The target is 2'-5' RNA ligase from Bacillota, and the binder is a nanobody that settles into a broad, mixed surface on it. Part of that surface is greasy, built from aromatic and aliphatic side chains on strands and nearby loops. Around this lie positively charged side chains, a histidine, and loops whose exposed backbone offers hydrogen bonds. Everything here, structures and outcomes alike, is computational prediction; no assay result is involved.

Target, 2'-5' RNA ligase: MRDKFLCVMAQFDKETEEKLGRIYKQLLEAGFVGNQTPNLPYHITLGTFELEKENELKELLKKVASNTSKIQVTFNHIGLFGMEVLFAAPSVSHELLNIQENFNSSYANDLTWAPHATIIIDKPEVIQKAIPIVAQNFSSFSGYIESISLYEFWPTRFIVEEKLIH

Starting nanobody: EVQLQASGGGLVQAGGSLRLSCAASGSVFDSYWMAWYRQSPGKERELVAKSLGDTIIYADSVKGRFTISNDAAKNTVDLQMNSLKPEDTAVYYCNAVMVFIGPGGDGITDVWGQGTQVTVSS

Modelled complex:
Amino acid sequence: MRDKFLCVMAQFDKETEEKLGRIYKQLLEAGFVGNQTPNLPYHITLGTFELEKENELKELLKKVASNTSKIQVTFNHIGLFGMEVLFAAPSVSHELLNIQENFNSSYANDLTWAPHATIIIDKPEVIQKAIPIVAQNFSSFSGYIESISLYEFWPTRFIVEEKLIH
Amino acid sequence: EVQLQASGGGLVQAGGSLRLSCAASGSVFDSYWMAWYRQSPGKERELVAKSLGDTIIYADSVKGRFTISNDAAKNTVDLQMNSLKPEDTAVYYCNAVMVFIGPGGDGITDVWGQGTQVTVSS
Repeated sequence: MRDKFLCVMAQFDKETEEKLGRIYKQLLEAGFVGNQTPNLPYHITLGTFELEKENELKELLKKVASNTSKIQVTFNHIGLFGMEVLFAAPSVSHELLNIQENFNSSYANDLTWAPHATIIIDKPEVIQKAIPIVAQNFSSFSGYIESISLYEFWPTRFIVEEKLIH
Repeated sequence: EVQLQASGGGLVQAGGSLRLSCAASGSVFDSYWMAWYRQSPGKERELVAKSLGDTIIYADSVKGRFTISNDAAKNTVDLQMNSLKPEDTAVYYCNAVMVFIGPGGDGITDVWGQGTQVTVSS
């Protein structure tokens, strides 16, 4: 059995979800499905944690969300992790950094946070073919983070979603 | 760490059925995309079906004829192939994909089993 962990996610309003989904739809129409985790909304991962932190994190999400206004994000570039993950990436703002700082992870290694919204995950030979499809049609767009949520992996289990204010 | 063993291939008449089985050496059902691919001579390997938990995806060419299923007790992923056609003739491969997630980056690890030949005669 694979080790389980908790994931704190920034989630978007419906319009932003639809904009991200349209990028993926172009890949679907070209025959690219990918291996993304099913039944998850588009998101930016804020942090990962050990299972023992669940109750602490529920309270932390509630506190953070009640003191945080919706965060405007601008997706102005696409990127890759290796040749396996193709994502849309936001400009990094003070507001985005501030919310993430609440969720510095004890589970993941000490690498610097790389904010991203995954579009497709697949084998290198597939991603290599997907890049021009997304890149040729990508243009900058803005949206909003409107909530933060807590999930357990693996298998995926939704735990809580807390709406940001305003 | 996961190893895959595919079995169940053979020769069958058009319109017939076969059941392929992929045995895994560890618990994979809820953590890995389990997939069947096929490859005909001179063609690229193509996805036939894949599943992760209760989520299932089929290629259009096999939808309605093939069924992927998981047996957690046997730790197998099976492909029931009905209404077989000569164009289904191929080497069939079992594949497992694990996605890892982290704030610093995501990625995959994948494993392939050896192929099993399916031949559909008219």

Residues are numbered sequentially along each chain, so nanobody numbers may differ from the usual antibody schemes.

Enzymes of this family carry two His-x-Thr motifs in the active site, here H43 to T45 and H116 to T118. The long CDR3 of the nanobody reaches into this region. In the starting model, its I101 lies against target F5, F153 and W154, its D106 hydrogen-bonds to target H116 and T118, and P103 pairs backbone to backbone with target A114. CDR1 and CDR2 cover the target loop from V33 to P38: W33 rests on N35 and P38, and K50 bonds to G34 and N35. At the edge, the binder's E44 forms a salt bridge with target K129, while Y37 and N95 both reach target K123.

Each design below changes the current lead, which at first is the starting nanobody.

## Design 1: G104S

The mutation G104S, near the tip of CDR3, is predicted to boost binding, and it is carried forward. G104 has no side chain and only grazes target F81, T112 and A114. In its place, S104 hydrogen-bonds through its side chain to the backbone of T112. Nearby, the binder's P103 now touches target T45 and G47, and D106 gains contact with H116. A small polar side chain probably suits this tight spot beside exposed backbone, but the contacts don't show whether the new hydrogen bond or simply the added bulk matters more.

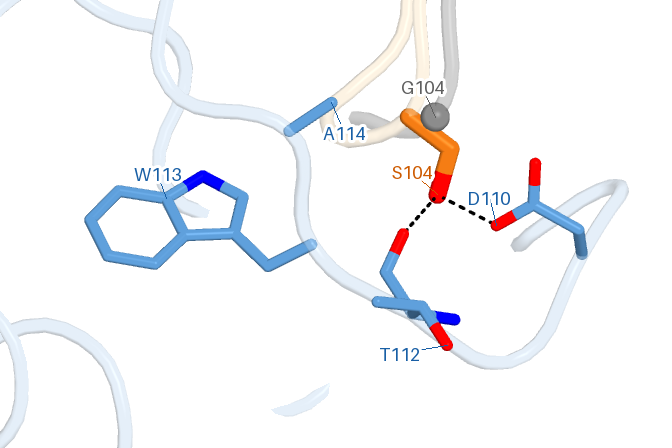
Close-up of G104S near target D110, T112, W113 and A114, with the old side chain gray, the new one orange and the target's residues blue. Only one of the repeated predictions is pictured each time, with dashes for its possible hydrogen bonds; the text follows the consensus of the predictions, so the two can differ.

## Design 2: V97I

V97I, early in CDR3, is computed to be favorable, and the current lead now carries both S104 and I97. V97 sits against target N35. I97 keeps that contact and extends to K123, whose long side chain has a greasy stretch below its charge. The likely reason is size: isoleucine is one carbon larger than valine and equally nonpolar, so it can cover more of the target without giving anything up.

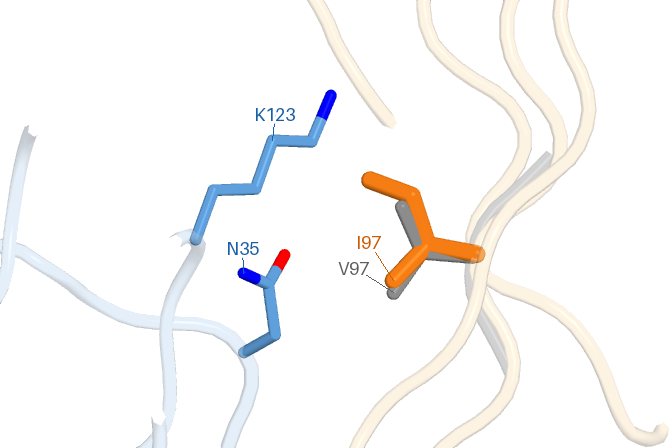
Close-up of V97I beside target N35 and K123.

## Design 3: W33Q

With W33Q, in CDR1, predicted binding is greatly reduced, and the current lead keeps its tryptophan. W33 lies across target N35 and P38 and also hydrogen-bonds to the backbone of N35. Q33 holds on to the polar side of this, bonding to the backbone of both N35 and Q36, yet it no longer touches P38. Contacts also disappear elsewhere, including those of the binder's S31 with R2 and W154 and the salt bridge from E44 to K129. The loss of a broad aromatic surface against proline probably costs more than one extra hydrogen bond returns.

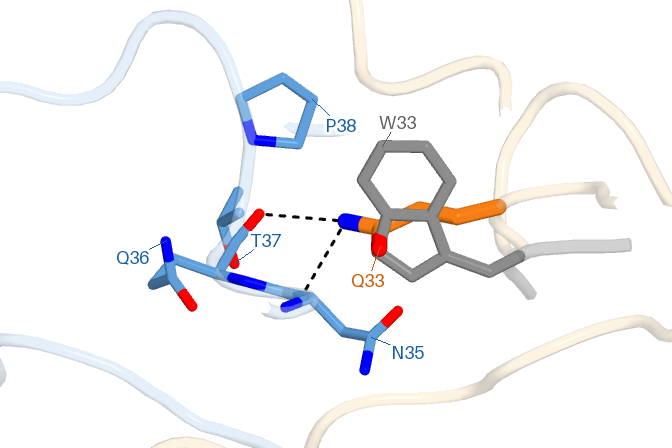
Close-up of W33Q over the target loop residues N35, Q36, T37 and P38.

## Design 4: N95Y

N95Y, at the start of CDR3, is predicted to diminish binding, so N95 stays. N95 hydrogen-bonds to target K123. Y95 still meets K123, but only by resting against it, and the hydrogen bond is gone. The binder's W112 picks up contact with the same lysine, while S31 and Y32 let go of R2 at the other side of the interface. Asparagine is small and polar, which seems to suit a lysine partner here better than a bulky ring does.

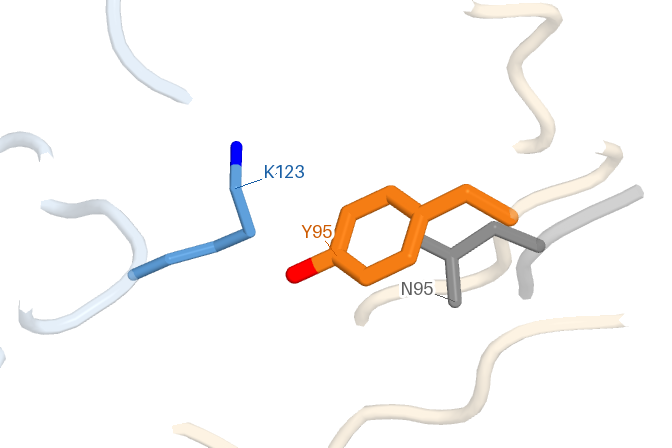
Close-up of N95Y at target K123.

## Design 5: G102Q

G102Q, in the middle of the CDR3 loop, is computed to be strongly unfavorable, and the current lead is unchanged. G102 makes only light contact with target T45, T48 and H116, so on paper there is little to lose. Yet Q102 finds no lasting partner on the target, and P103 next to it loses its touch on T45. Both S31 and Y32 also come away from R2. A plausible reading is that the loop passes too close to the target here to accommodate a long side chain.

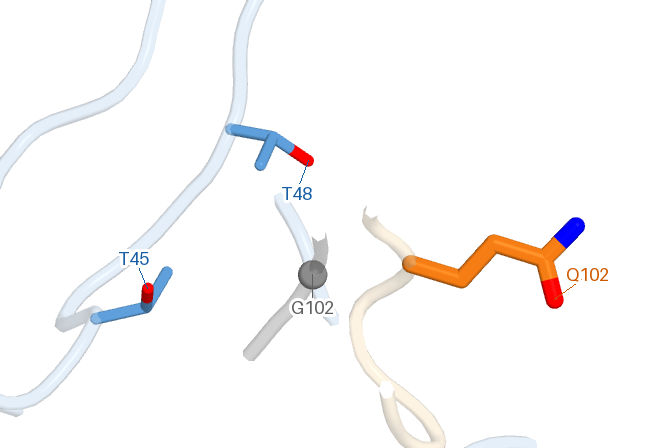
Close-up of G102Q near target T45 and T48.

## Design 6: I101K

The mutation I101K, also in CDR3, sharply lowers predicted binding, and I101 is kept. In the current lead, I101 rests on target F153, in a pocket that also contains F5 and W154. K101 appears well connected: it lies against F5 and F153 and hydrogen-bonds to T45. But P103 loses its contacts with T45 and G47, and Y32 leaves R2. The likeliest problem is charge, since burying a lysine among aromatic side chains means stripping it of water, a cost that one hydrogen bond may not repay.

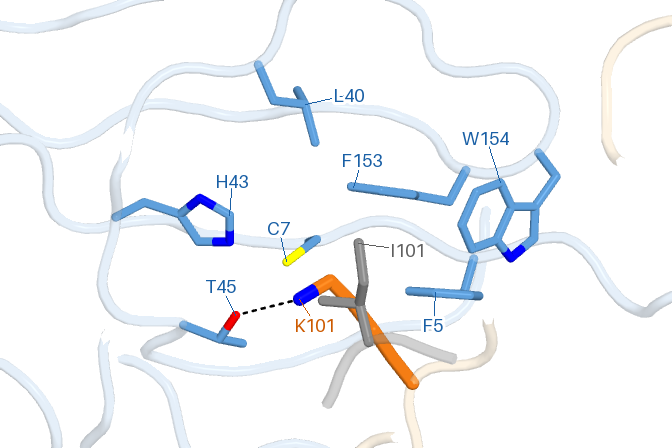
Close-up of I101K in the pocket formed by target F5, C7, L40, H43, T45, F153 and W154.

## Design 7: G105E

For G105E, close to the CDR3 tip, predicted binding is about the same, and the current lead stays as it is. G105 brushes target F81 and H116. E105 lies more firmly against F81, while P103 loses its contact with T48. A charged side chain gains little from a phenylalanine, which may be why the added contact brings no benefit. Still, the position appears to tolerate a long side chain.

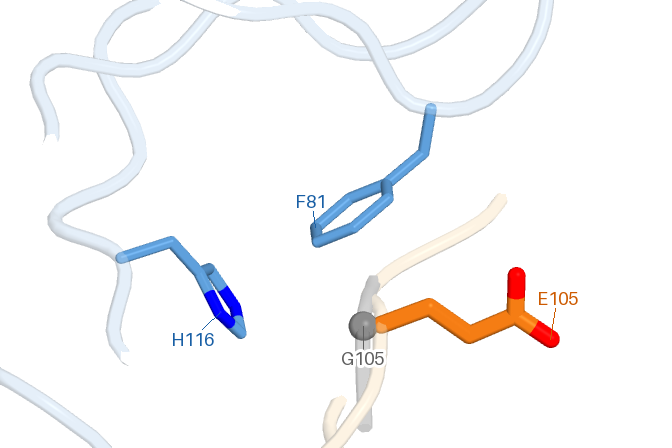
Close-up of G105E near target F81 and H116.

## Design 8: V99I

V99I, in CDR3, leaves predicted binding essentially level, so V99 remains. The backbone of V99 hydrogen-bonds to target R2, and its side chain sits against N35 and I121. I99 preserves all of this and adds a contact with W154. The side chain stays nonpolar and grows by one carbon, as in V97I, but here the extra reach brings no clear predicted gain. Valine probably fills this site well enough already.

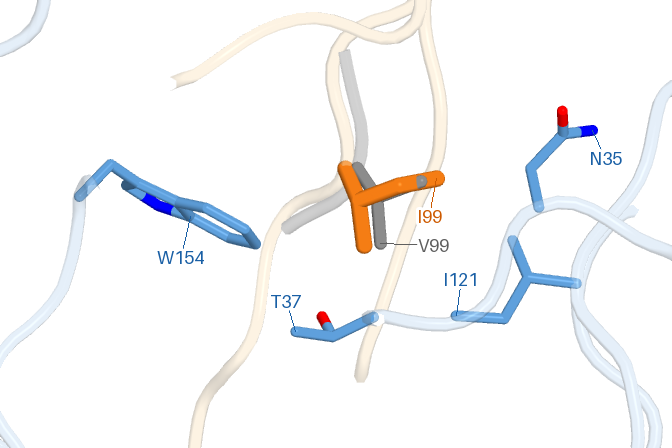
Close-up of V99I among target N35, T37, I121 and W154.

## Design 9: D106Q

D106Q, in CDR3, is computed to be unfavorable, and D106 is retained. D106 hydrogen-bonds to target H116 and T118 and also lies against V85 and H116. With glutamine, the whole binder shifts on the target. Q106 bonds instead to the backbone of F81 and to E84, and its contacts with H116 and T118 are gone. Around it, T55 gains a hydrogen bond to N39, while S31 and Y32 lose R2. Glutamine is longer and carries no negative charge, so it is probably a poorer match for the histidine and threonine.

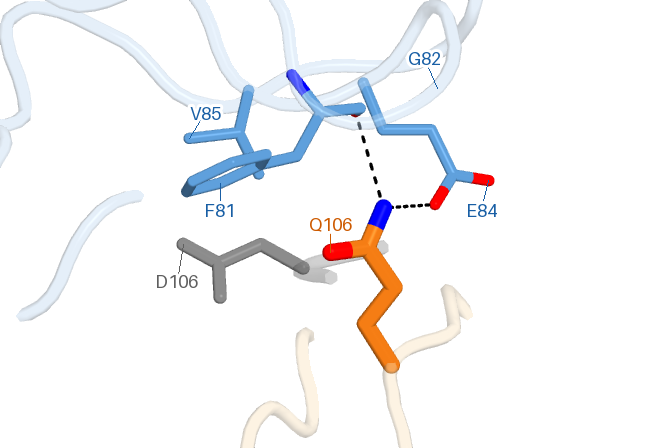
Close-up of D106Q near target F81, G82, E84 and V85, with the old binder laid onto the new pose.

## Design 10: S104A

S104A returns to the position changed in the first design, and predicted binding holds steady; S104 stays in the current lead. S104 touches target L111 and hydrogen-bonds to the backbone of T112. A104 loses that bond but keeps the contact with L111. This sharpens the earlier lesson: the hydrogen bond does not seem essential, and a small side chain of either kind may be what the site favors over glycine.

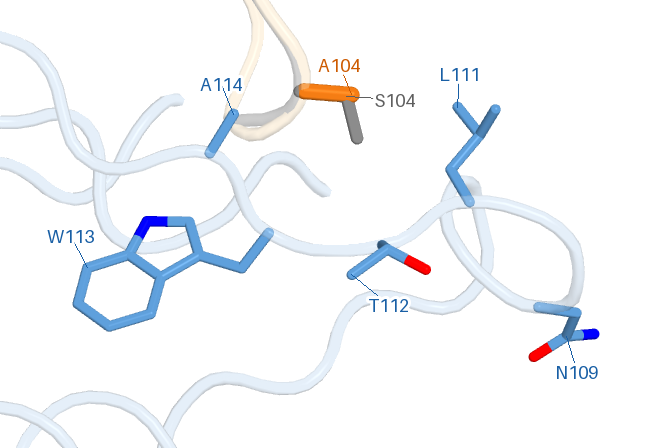
Close-up of S104A beside target N109, L111, T112, W113 and A114.

## Design 11: I101M

I101M places another nonpolar side chain in the aromatic pocket, and predicted binding is unchanged to any meaningful degree. The current lead keeps isoleucine. I101 rests on target F153, while M101 spreads over F5, F153 and W154. The wider contact earns no visible reward, but nothing is lost either. Set beside I101K, this suggests that the pocket accepts different greasy shapes and objects mainly to charge.

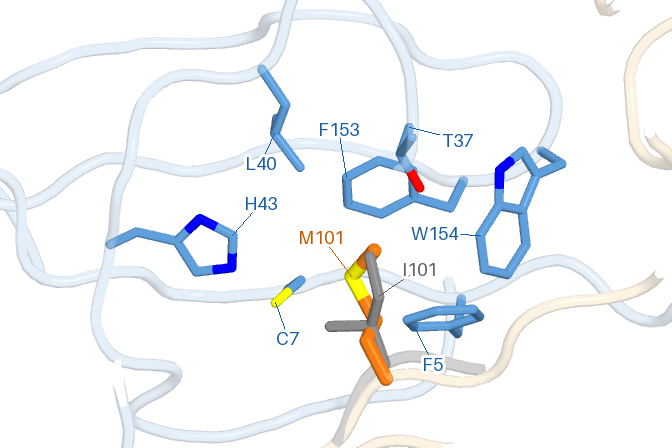
Close-up of I101M in the pocket lined by target F5, C7, T37, L40, H43, F153 and W154.

## Design 12: G107L

The mutation G107L, in CDR3, is predicted to diminish binding severely, so the glycine is kept. G107 lightly touches target V85 and I121; L107 makes only slight contact with V85. Elsewhere, Y32 loses R2 and P103 loses T48. These changes are too modest to account for so large a drop. Perhaps the bulk of leucine strains the loop, which glycine lets bend freely, but the contacts can't confirm it.

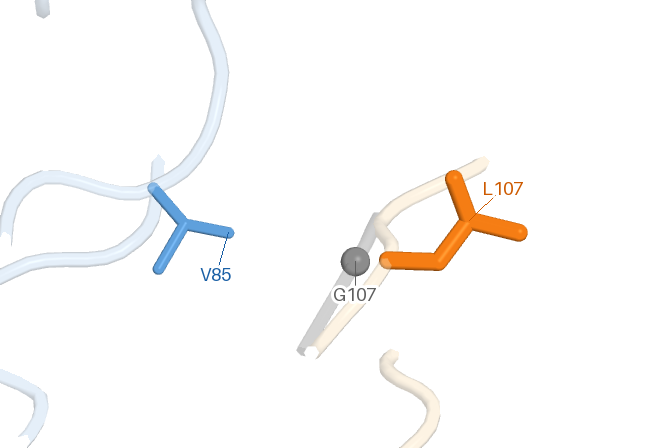
Close-up of G107L near target V85.

## Design 13: T55S

T55S, in CDR2, makes almost no difference to predicted binding, and T55 stays. Both the threonine and the serine rest against target P38, and no other contact changes. Serine has one methyl group fewer, and that small loss of greasy surface seems too minor to register at this position.

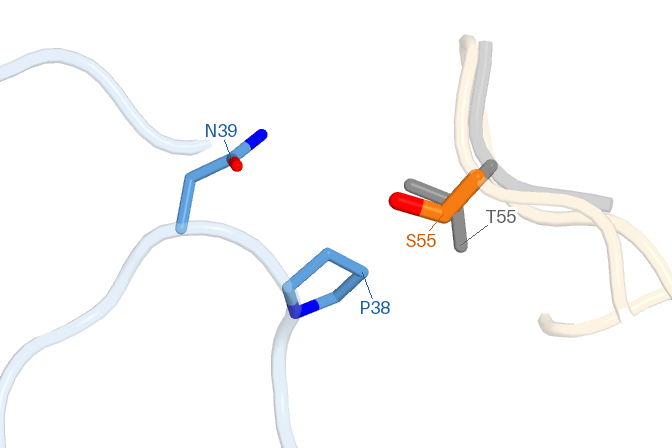
Close-up of T55S beside target P38 and N39.

## Design 14: F100Y

With F100Y, in CDR3, the computed outcome is again neutral, and the current lead is not altered. F100 only skims target R2, and Y100 does the same. The mutation adds a hydroxyl group to the ring, but this finds no partner on the target. Where a side chain has so little contact, a gentle change can be expected to have little effect.

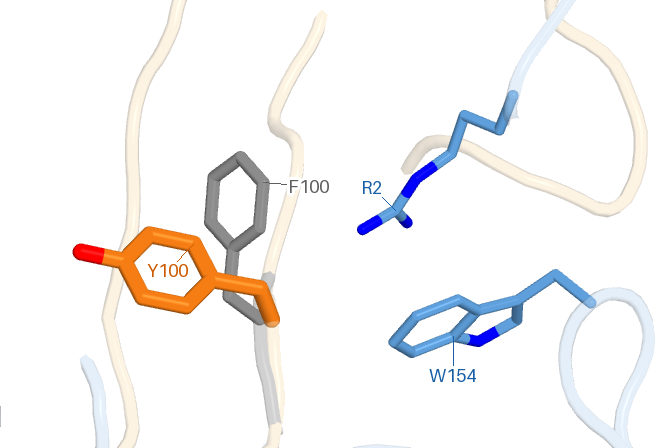
Close-up of F100Y near target R2 and W154.

## Design 15: G102E

G102E tests a second long side chain at the glycine already changed to glutamine, and it too is computed to be strongly unfavorable. G102 remains. E102 keeps a faint touch on target T45 and H116 but loses T48, and the neighboring S104 drops its contact with L111. Glutamine is neutral and glutamate is charged, yet both fare badly, so length is a likelier culprit than charge.

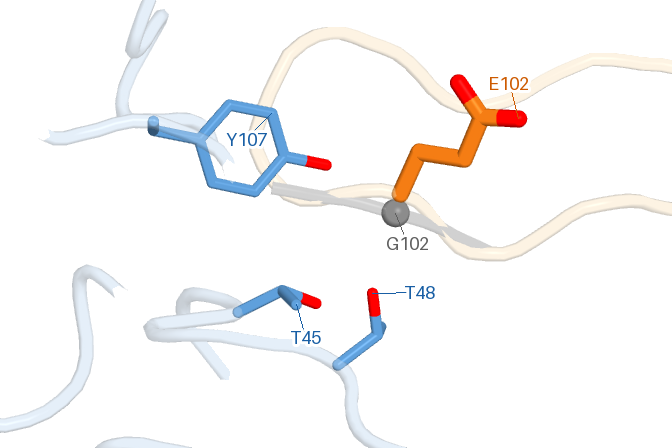
Close-up of G102E near target T45, T48 and Y107.

## Design 16: L52F

L52F, in CDR2, is predicted to leave binding much as it was, so L52 stays. L52 sits on target P38. F52 keeps that contact and reaches W154 as well, while S31 lets go of the same tryptophan. One contact with W154 thus replaces another, which may be why the larger aromatic ring brings no net gain.

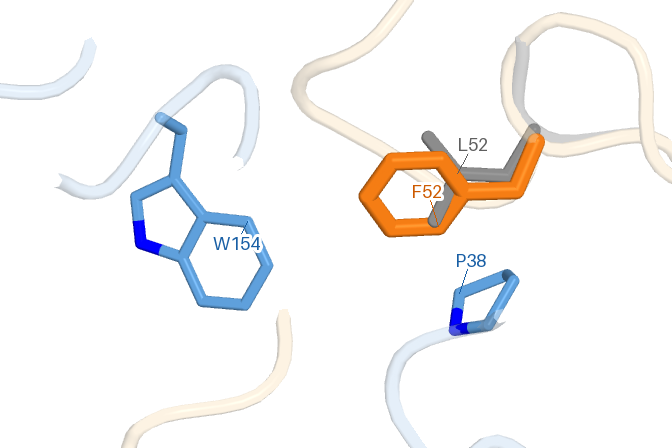
Close-up of L52F beside target P38 and W154.

## The final design

The best design is the starting nanobody with two mutations, G104S and V97I. Its predicted binding is far better than that of the start, and its interface is modelled with confidence.

Final nanobody: EVQLQASGGGLVQAGGSLRLSCAASGSVFDSYWMAWYRQSPGKERELVAKSLGDTIIYADSVKGRFTISNDAAKNTVDLQMNSLKPEDTAVYYCNAIMVFIGPSGDGITDVWGQGTQVTVSS

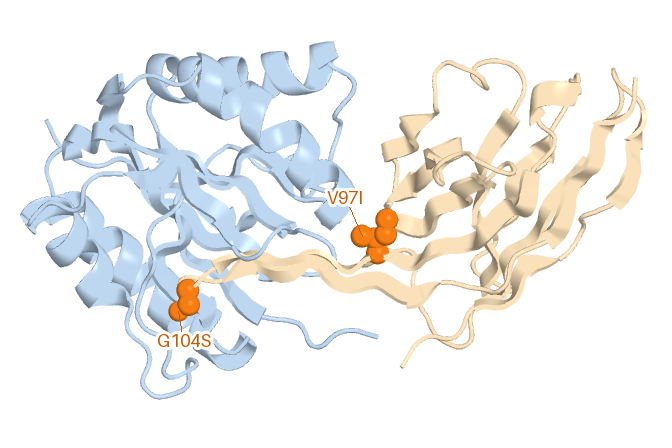
The whole final complex, with the target pale blue, the binder pale orange, and the side chains that differ from the start shown as orange spheres.

## What this target wants from a binder

The predictions favor a broad aromatic side chain at position 33, lying over target N35 and P38; hydrogen bonds to that loop don't make up for its loss when glutamine replaces it. Position 101 wants a nonpolar side chain for the pocket around F153. Isoleucine and methionine are predicted to serve equally well there, while lysine is costly.

Polar partners matter at two positions. Asparagine at 95 suits target K123 better than tyrosine does, and aspartate at 106 suits H116 and T118 better than glutamine does.

Position 97 favors isoleucine over valine, with added reach toward K123, but the same swap at position 99 brings no gain, so extra bulk helps only in places. Position 104 favors a small side chain over none, and serine and alanine come out alike.

The glycines of CDR3 need individual care. Long side chains at 102 and leucine at 107 are best avoided, although 105 tolerates glutamate. Positions 52, 55 and 100 accept close relatives of their present residues, so they offer freedom but, on the evidence here, little predicted improvement.